The target is a type II toxin-antitoxin system death-on-curing family toxin from bacteria.

Target sequence: MTNRTEPRWVGEPTALALHDRQLAEHGGPSGIRDAGMLGSALARAVNQWSYGEDDLCALAAAYAFGLTRNHPFADGNKRTAWVTARLFLRKNGLSLSFEELDAIRTVERLAADELSEDELADWFRQHLA

Starting nanobody, numbered sequentially: QLQLVETGGGLVKPGGSLRLSCVVSGFTLGMYIMAWVRQAPGKELEWVSSIDNLDDDIYYEDSVKGRFTISTDNAKNTLYLQMSSLKPEDTAVYYCARLDDFTLEYDYWGQGTQVTVSS

Predicted complex (target, then binder):
């Protein structure tokens, strides 16, 4: 019998804090655009794990993909997606090493529907420090 | 070797214009939220404007809206603040700063450049 270690998750309070701190500094309109879409985006990784996905990079990609696609906030969705995925990896003992221009291009491709969730997972695996 | 270097400050009459520059080295400014923050004599630091090139979001403090324009030149890794219709109240040291993604505090600052608006 193989014992699986449940990852340390990034939940809604944390995702909201990351987003809301950005707005407080910038004075932009506060706001979750769609609370259901935020909840669904954050549940994506947990659901994949419950169905047997053990790869932390795949789960991080699920976070970034879900937040980017569901667009739950009025603004800051790409940055929230990017930071949430990196925070998930960091909470689970992994860190990334990457060229920043490459990371920008990767996030832009994800947002433009030009990079799949699986390709993003591969990108994370290739950039583990 | 992370450096932010502001230039472009000076003495200008009310109603005048200045363009501040912040040349960044050691990181790619487009990856981060970048801000202009100012400090008038005897006052606390006051946030002025921010830009997030990742989400294409730009924000301004209310008193500078319509007078100041924040922008970047990614090829030169340079942040700008175009200031027009300057008022004596805009007199301050202006800093560029980088927002840290995780702590959400400014982790690197330039040395500042002095802007003085007086007759």
């Amino acid at each position: 019998m193989t014992n699986r270690t449940e990852p340390r998750w990034v939940g809604e309070p944390t995702a909201l804090a990351l987003h809301d701190r950005q707005l407080a500094e910038h004075g932009g309109p506060s706001g979750i655009r769609d609370a259901g879409m935020l909840g669904s985006a954050l549940a994506r990784a947990v659901n994949q794990w419950s169905y047997g996905e053990d790869d932390l990079c795949a789960l991080a990609a699920a976070y970034a993909f879900g937040l980017t696609r569901n667009h739950p906030f009025a603004d800051g969705n790409k940055r929230t997606a990017w930071v949430t995925a990196r925070l998930f990896l960091r909470k689970n003992g992994l860190s990334l090493s990457f060229e920043e221009l490459d990371a920008i291009r990767t996030v832009e491709r994800l947002a433009a529907d030009e990079l799949s969730e699986d390709e993003l997972a591969d990108w994370f695996r290739q950039h583990l420090a | 070797q992370l450096q932010l270097v502001e230039t472009g400050g000076g003495l200008v009459k009310p109603g005048g214009s200045l363009r501040l520059s912040c040349v960044v080295s050691g990181f790619t400014l487009g990856m981060y939220i970048m801000a202009w923050v100012r400090q008038a004599p005897g006052k606390e630091l006051e946030w002025v404007s921010s830009i997030d090139n990742l989400d294409d979001d730009i924000y301004y403090e209310d008193s500078v809206k319509g007078r100041f324009t924040i922008s970047t030149d990614n090829a030169k890794n340079t942040l700008y603040l175009q200031m027009s219709s300057l008022k004596p109240e805009d007199t301050a040291v202006y800093y560029c700063a980088r927002l840290d993604d995780f702590t959400l505090e400014y982790d690197y600052w330039g040395q500042g450049t002095q802007v003085t608006v007086s007759s």

Every structure and outcome here is a computed prediction, with nothing measured in a lab.

## Positions 33 and 50

What does I33D+S50Q do to the starting nanobody? Predicted affinity falls sharply, so the start remains the current lead. Ile33 in CDR1 lies against the target's Gln22, His26 and Arg79, while Ser50 in CDR2 hydrogen-bonds to that histidine. The variant cannot be placed reliably, and either mutation could be responsible.

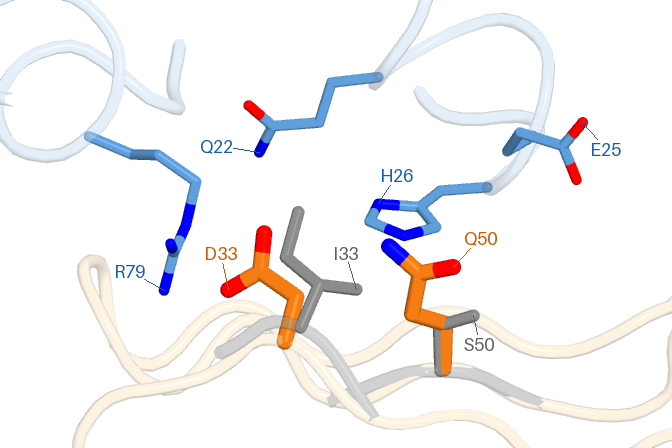
I33D+S50Q overlaid on the lead's pose near target Gln22, His26 and Arg79, with old side chains gray, new ones orange and target residues blue. These views use one predicted model apiece and draw its polar contacts as dashes; the text follows the consensus of the predictions, so the two can differ.

## Position 28

How does T28E fare in CDR1? Predicted affinity is far lower. Thr28 rests against the target's Glu100 and Leu101, with a backbone hydrogen bond to the former. No dependable pose emerges, but repulsion between two glutamates is plausible.

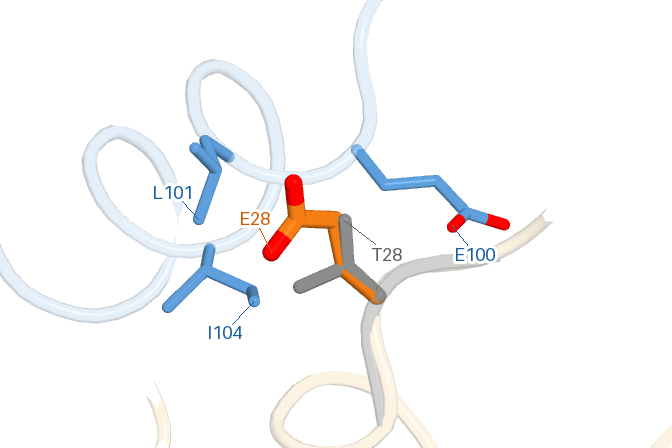
T28E overlaid on the lead's pose beside target Glu100 and Leu101.

## Positions 32 and 52

What follows from Y32F+D52S? Predicted affinity falls steeply, and the pose is uncertain. Tyr32 in CDR1 hydrogen-bonds to target Glu100, and Asp52 in CDR2 forms a salt bridge with target Arg79. The hydroxyl and the charge disappear together, so their costs cannot be separated.

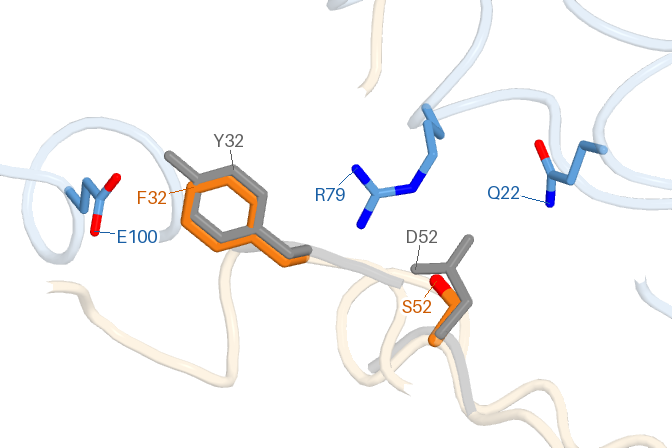
Y32F+D52S overlaid on the lead's pose near target Arg79 and Glu100.

## Positions 27 and 101

Where does F27Y+D101T land? Its predicted affinity is much lower, with no trustworthy pose. Phe27 in CDR1 only grazes the target, whereas Asp101 in CDR3 contacts target Val83 and pairs with Arg79 and Arg86. Losing those salt bridges is the likelier cause, though it is not isolated.

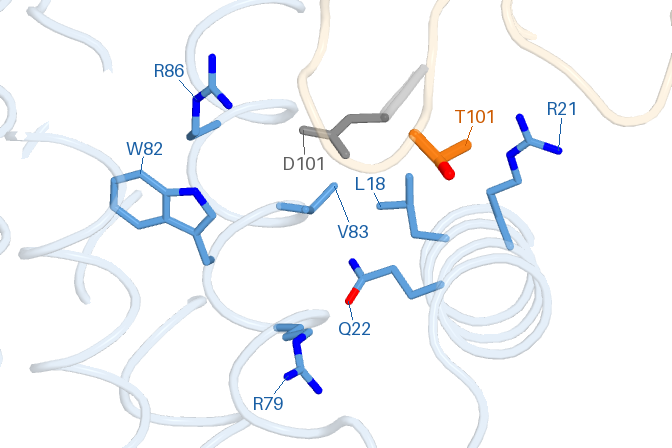
D101T with target Arg79, Val83 and Arg86.

## Positions 27 and 57

What about F27V+D57S? Predicted affinity is about unchanged, and the current lead stays. Either side chain at 27 merely brushes target Glu100. In CDR2, Asp57 hydrogen-bonds to the backbone of target Gly76 but sits near the like charge of target Asp75. Ser57 hydrogen-bonds to Asp75 instead, yet the binder's Asp55 now approaches that charge, perhaps offsetting any relief.

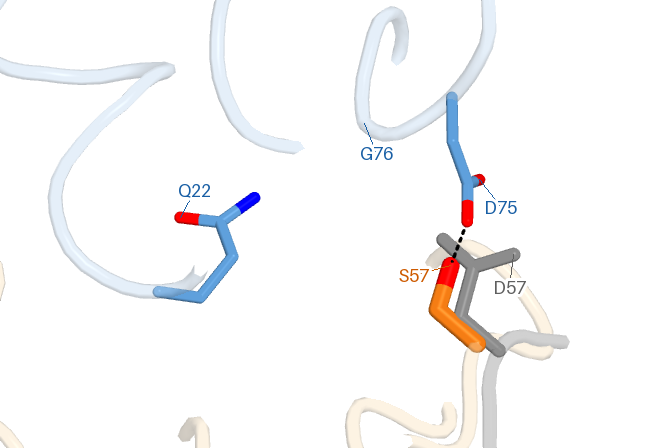
D57S beside target Asp75 and Gly76.

## Positions 32 and 102

How does Y32Q+F102D compare? Predicted affinity falls a long way, and no reliable complex is modelled. Phe102 in CDR3 nestles against the target's Val83, Arg86, Leu87 and Arg90. Aspartate might complement the arginines but cannot replace a broad hydrophobic ring. Changing the binder's Tyr32 may contribute too.

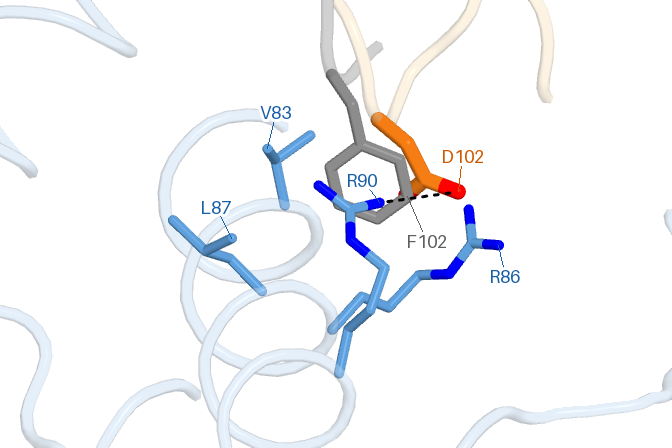
F102D among target Val83, Arg86, Leu87 and Arg90.

## Positions 31 and 59

What happens with M31N+Y59A? Predicted affinity is lower, and the nanobody sits differently. Met31 in CDR1 lies against target Trp82, Glu100, Ala103 and Ile104. Tyr59 in CDR2 contacts target His26 and Gly28 and hydrogen-bonds to Asp75. In the new pose, Asn31 makes a backbone hydrogen bond with target Arg21 and Ala59 skims target Arg8, suggesting that one or both original side chains anchor the orientation.

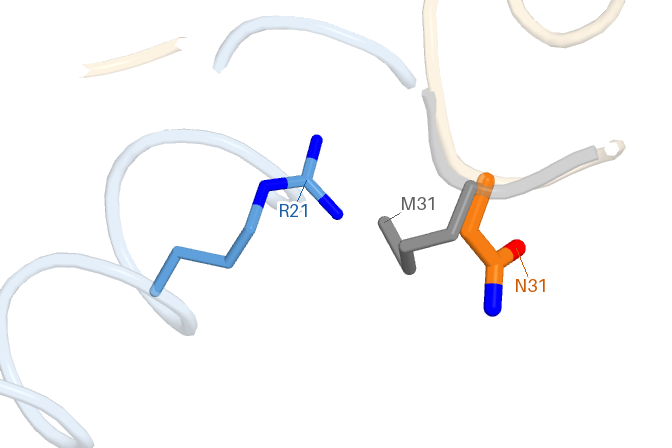
M31N near target Arg21, with the previous binder overlaid on the new pose.

## Position 57

What does the charge reversal D57K bring? Predicted affinity falls. Lys57 gains a salt bridge with target Asp75 but gives up the hydrogen bond to Gly76, and the binder's Asp55 loses its bond to the backbone of target Asn77. Disturbing the fit along this target loop may outweigh the charge pairing.

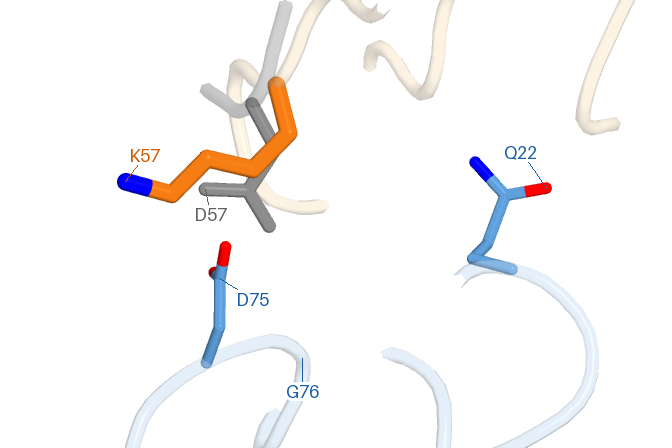
D57K beside target Asp75 and Gly76.

## Position 30

How does CDR1 respond to G30T? Predicted affinity is far lower, and the placement is unreliable. Gly30 hardly reaches target Arg79 and Ile104, so contacts do not explain this. The loop may need glycine's small size or backbone freedom.

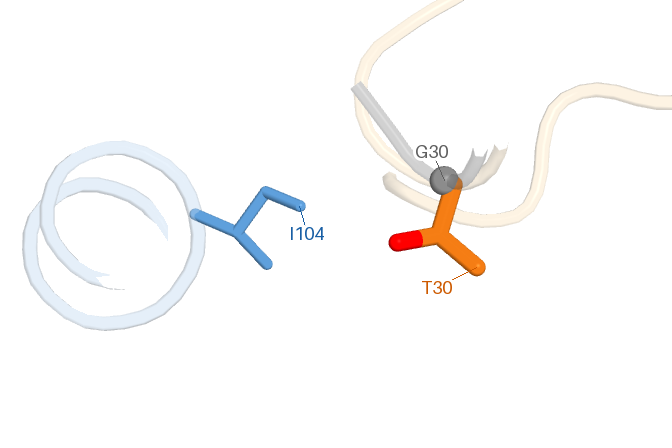
G30T overlaid on the lead's pose near target Ile104.

## Positions 54 and 57

What comes of L54Y+D57Y in CDR2? Predicted affinity falls heavily. Leu54 fits against target Lys78, Arg79 and Val107, while Asp57 adjoins target Asp75 and Gly76. Two rings might crowd this stretch, but without a credible pose that remains a guess.

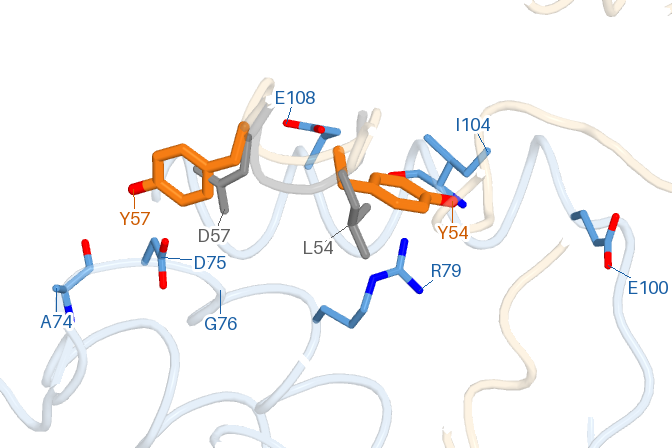
L54Y+D57Y overlaid on the lead's pose near target Asp75, Gly76, Arg79 and Ile104.

## Positions 32 and 54

And Y32H+L54W? Predicted affinity is lower. His32 keeps the hydrogen bond to target Glu100 but loses tyrosine's packing. Trp54 retains leucine's contacts and adds target Trp82 and Ile104, while the binder's Asp55 loses its bond to target Asn77. The added contacts apparently fail to cover the losses.

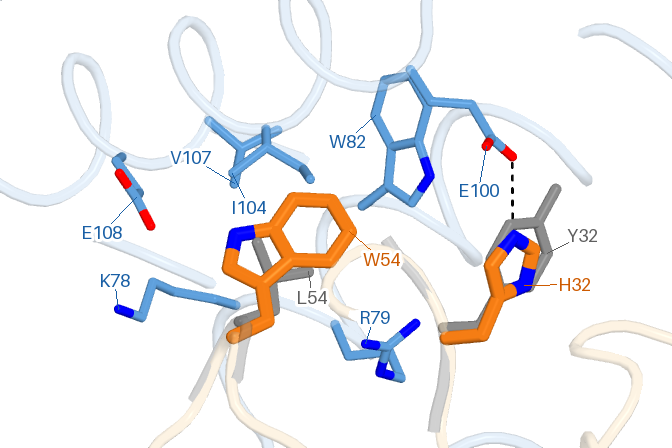
Y32H+L54W with target Lys78, Trp82, Glu100 and Ile104.

## Positions 31 and 106

How does M31L+Y106F fare? Predicted affinity rises, making this variant the current lead. Leu31 keeps methionine's packing partners and its backbone hydrogen bond to target Arg79. In CDR3, Phe106 loses tyrosine's hydrogen bond to target Glu25. Elsewhere, the binder's Tyr59 gains contact with target Pro29, and its Ser50 loses the bond to target His26. These shifts do not show which mutation helps.

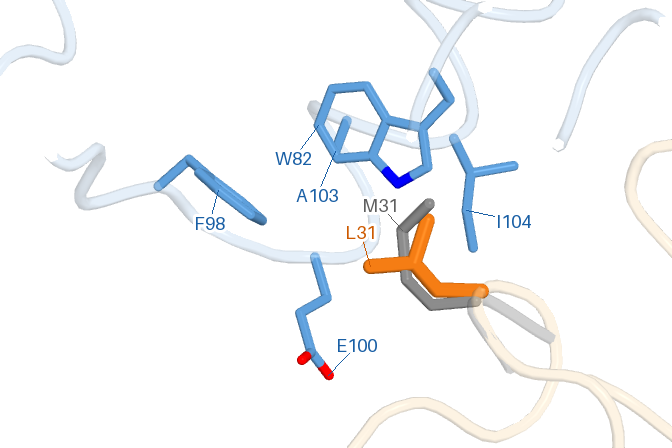
M31L among target Trp82, Glu100, Ala103 and Ile104.

## Position 106

What does the reversion F106Y do? Predicted affinity is higher again, and this becomes the current lead. Phe106 only skirts target Glu25, and Tyr106 only skirts target His26, so contacts leave the gain unexplained. M31L is now the sole difference from the start and earns credit on its own. Leucine, less flexible than methionine, may fit the largely hydrophobic patch more snugly.

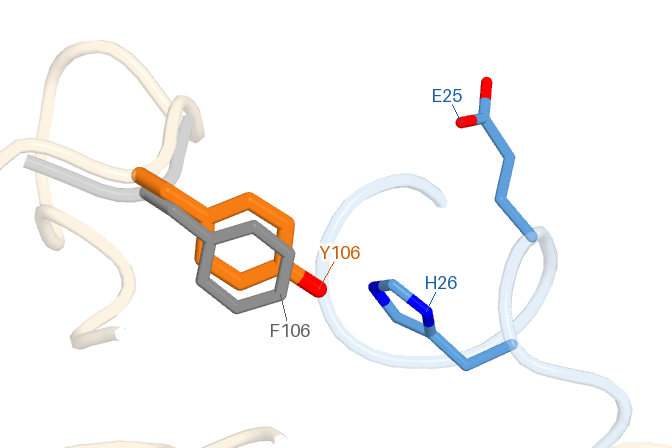
F106Y near target Glu25 and His26.

## A ring at 104

What is the effect of L104F in CDR3? Predicted affinity falls sharply. Leu104 leans on target Leu18 and Arg21, with a backbone hydrogen bond to the latter. Phe104 also reaches target Gln22, but the hydrogen bond passes to the binder's Thr103, and its Tyr59 loses contact with target Leu23. The extra bulk may push the nanobody out of position.

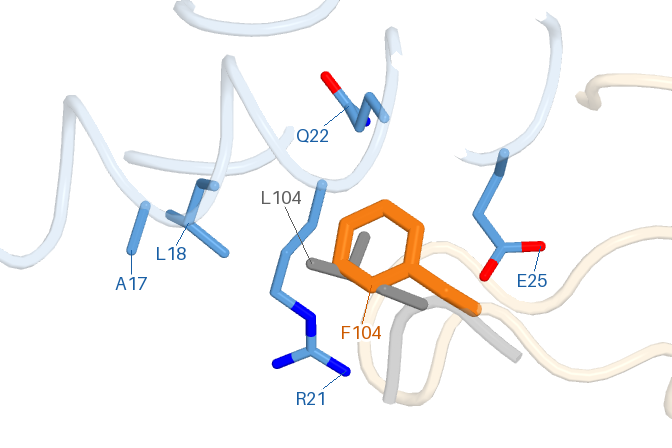
L104F against target Leu18, Arg21 and Gln22.

## Glycine at 104

What about L104G? Predicted affinity rises, and the mutation joins M31L in the current lead. Gly104 gives up leucine's packing and hydrogen bond, scarcely meeting target Arg21 and Gln22. In this variant, the binder's Asp100 and Asp101 make backbone hydrogen bonds with target Gln22, as its Phe102 does with Arg21. A small, flexible residue may let CDR3 settle against this helix.

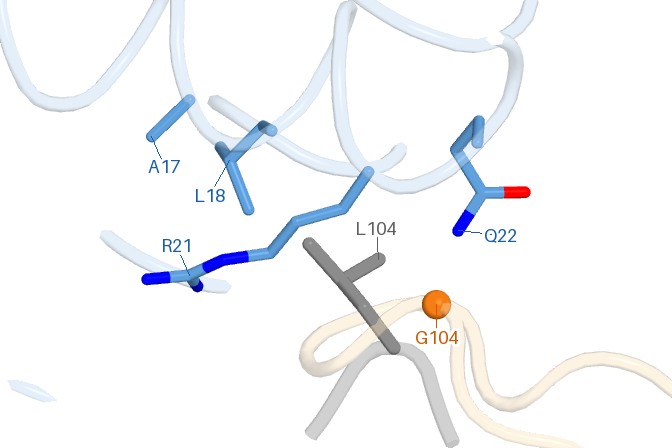
L104G beside target Leu18, Arg21 and Gln22.

## Alanine at 32

Where does Y32A leave the design? Predicted affinity is much lower. Ala32 loses both the hydrogen bond and the packing with target Glu100, and only grazes target Arg79. The binder's Leu31 also loses contact with target Ala103. A new hydrogen bond from its Thr28 to Glu100 does not appear to compensate.

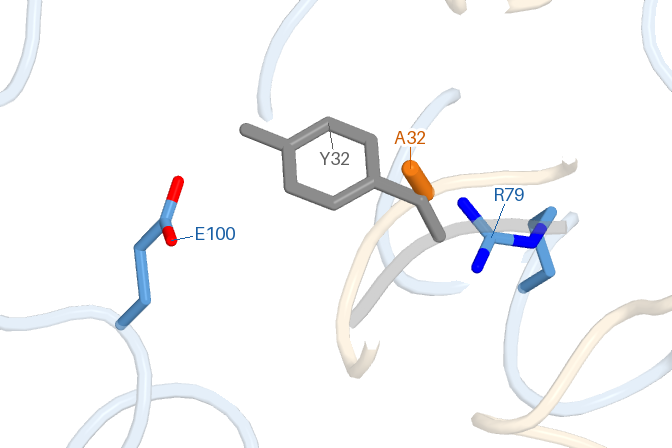
Y32A with target Arg79 and Glu100.

## Asparagine at 32

How does the polar substitution Y32N compare? Predicted affinity falls relative to the current lead. Asn32 seems too short to reach target Glu100 and just brushes Arg79. The binder's Leu31 picks up target Phe98, but its Thr28 loses the backbone hydrogen bond to Glu100.

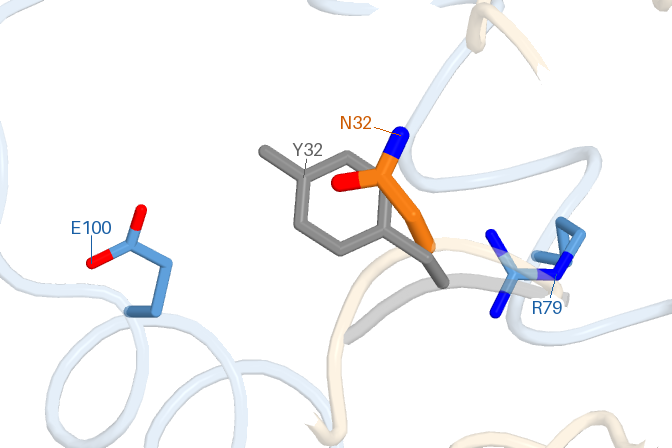
Y32N with target Arg79 and Glu100.

## What the predictions favor

The best design is M31L+L104G, with a confidently modelled interface and far higher predicted affinity than the start.

Final sequence: QLQLVETGGGLVKPGGSLRLSCVVSGFTLGLYIMAWVRQAPGKELEWVSSIDNLDDDIYYEDSVKGRFTISTDNAKNTLYLQMSSLKPEDTAVYYCARLDDFTGEYDYWGQGTQVTVSS

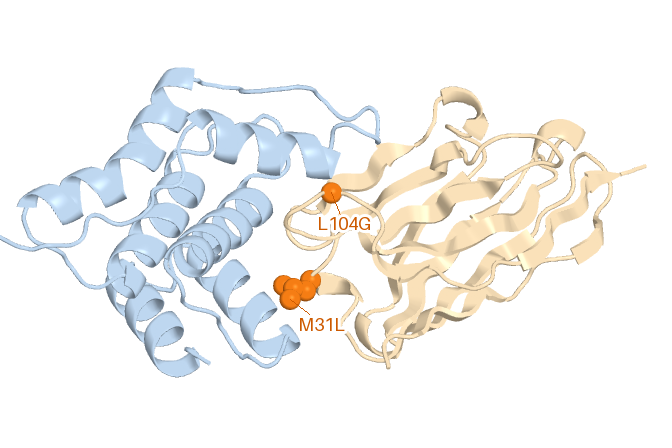
The final complex, with the target pale blue, the binder pale orange and the M31L+L104G changes as orange spheres.

In CDR1, the predictions favor leucine at 31 against the target's Trp82, Ala103 and Ile104, and tyrosine at 32 to reach target Glu100. They disfavor glutamate at 28, threonine in place of Gly30, and short side chains at 32. In CDR3, they prefer glycine at 104 to leucine or phenylalanine, and tyrosine at 106 to phenylalanine.

Other preferences are less certain because they rest on paired mutations. The binder's Asp52 and Asp101 supply acids for target Arg79, with Asp101 also reaching Arg86, while its Ile33, Leu54, Tyr59 and Phe102 provide hydrophobic or aromatic packing. The models favor keeping these and avoiding large rings at 54. Added contacts alone are a poor guide: lysine at 57 gains a salt bridge yet lowers predicted affinity, whereas removing the side chain at 104 raises it.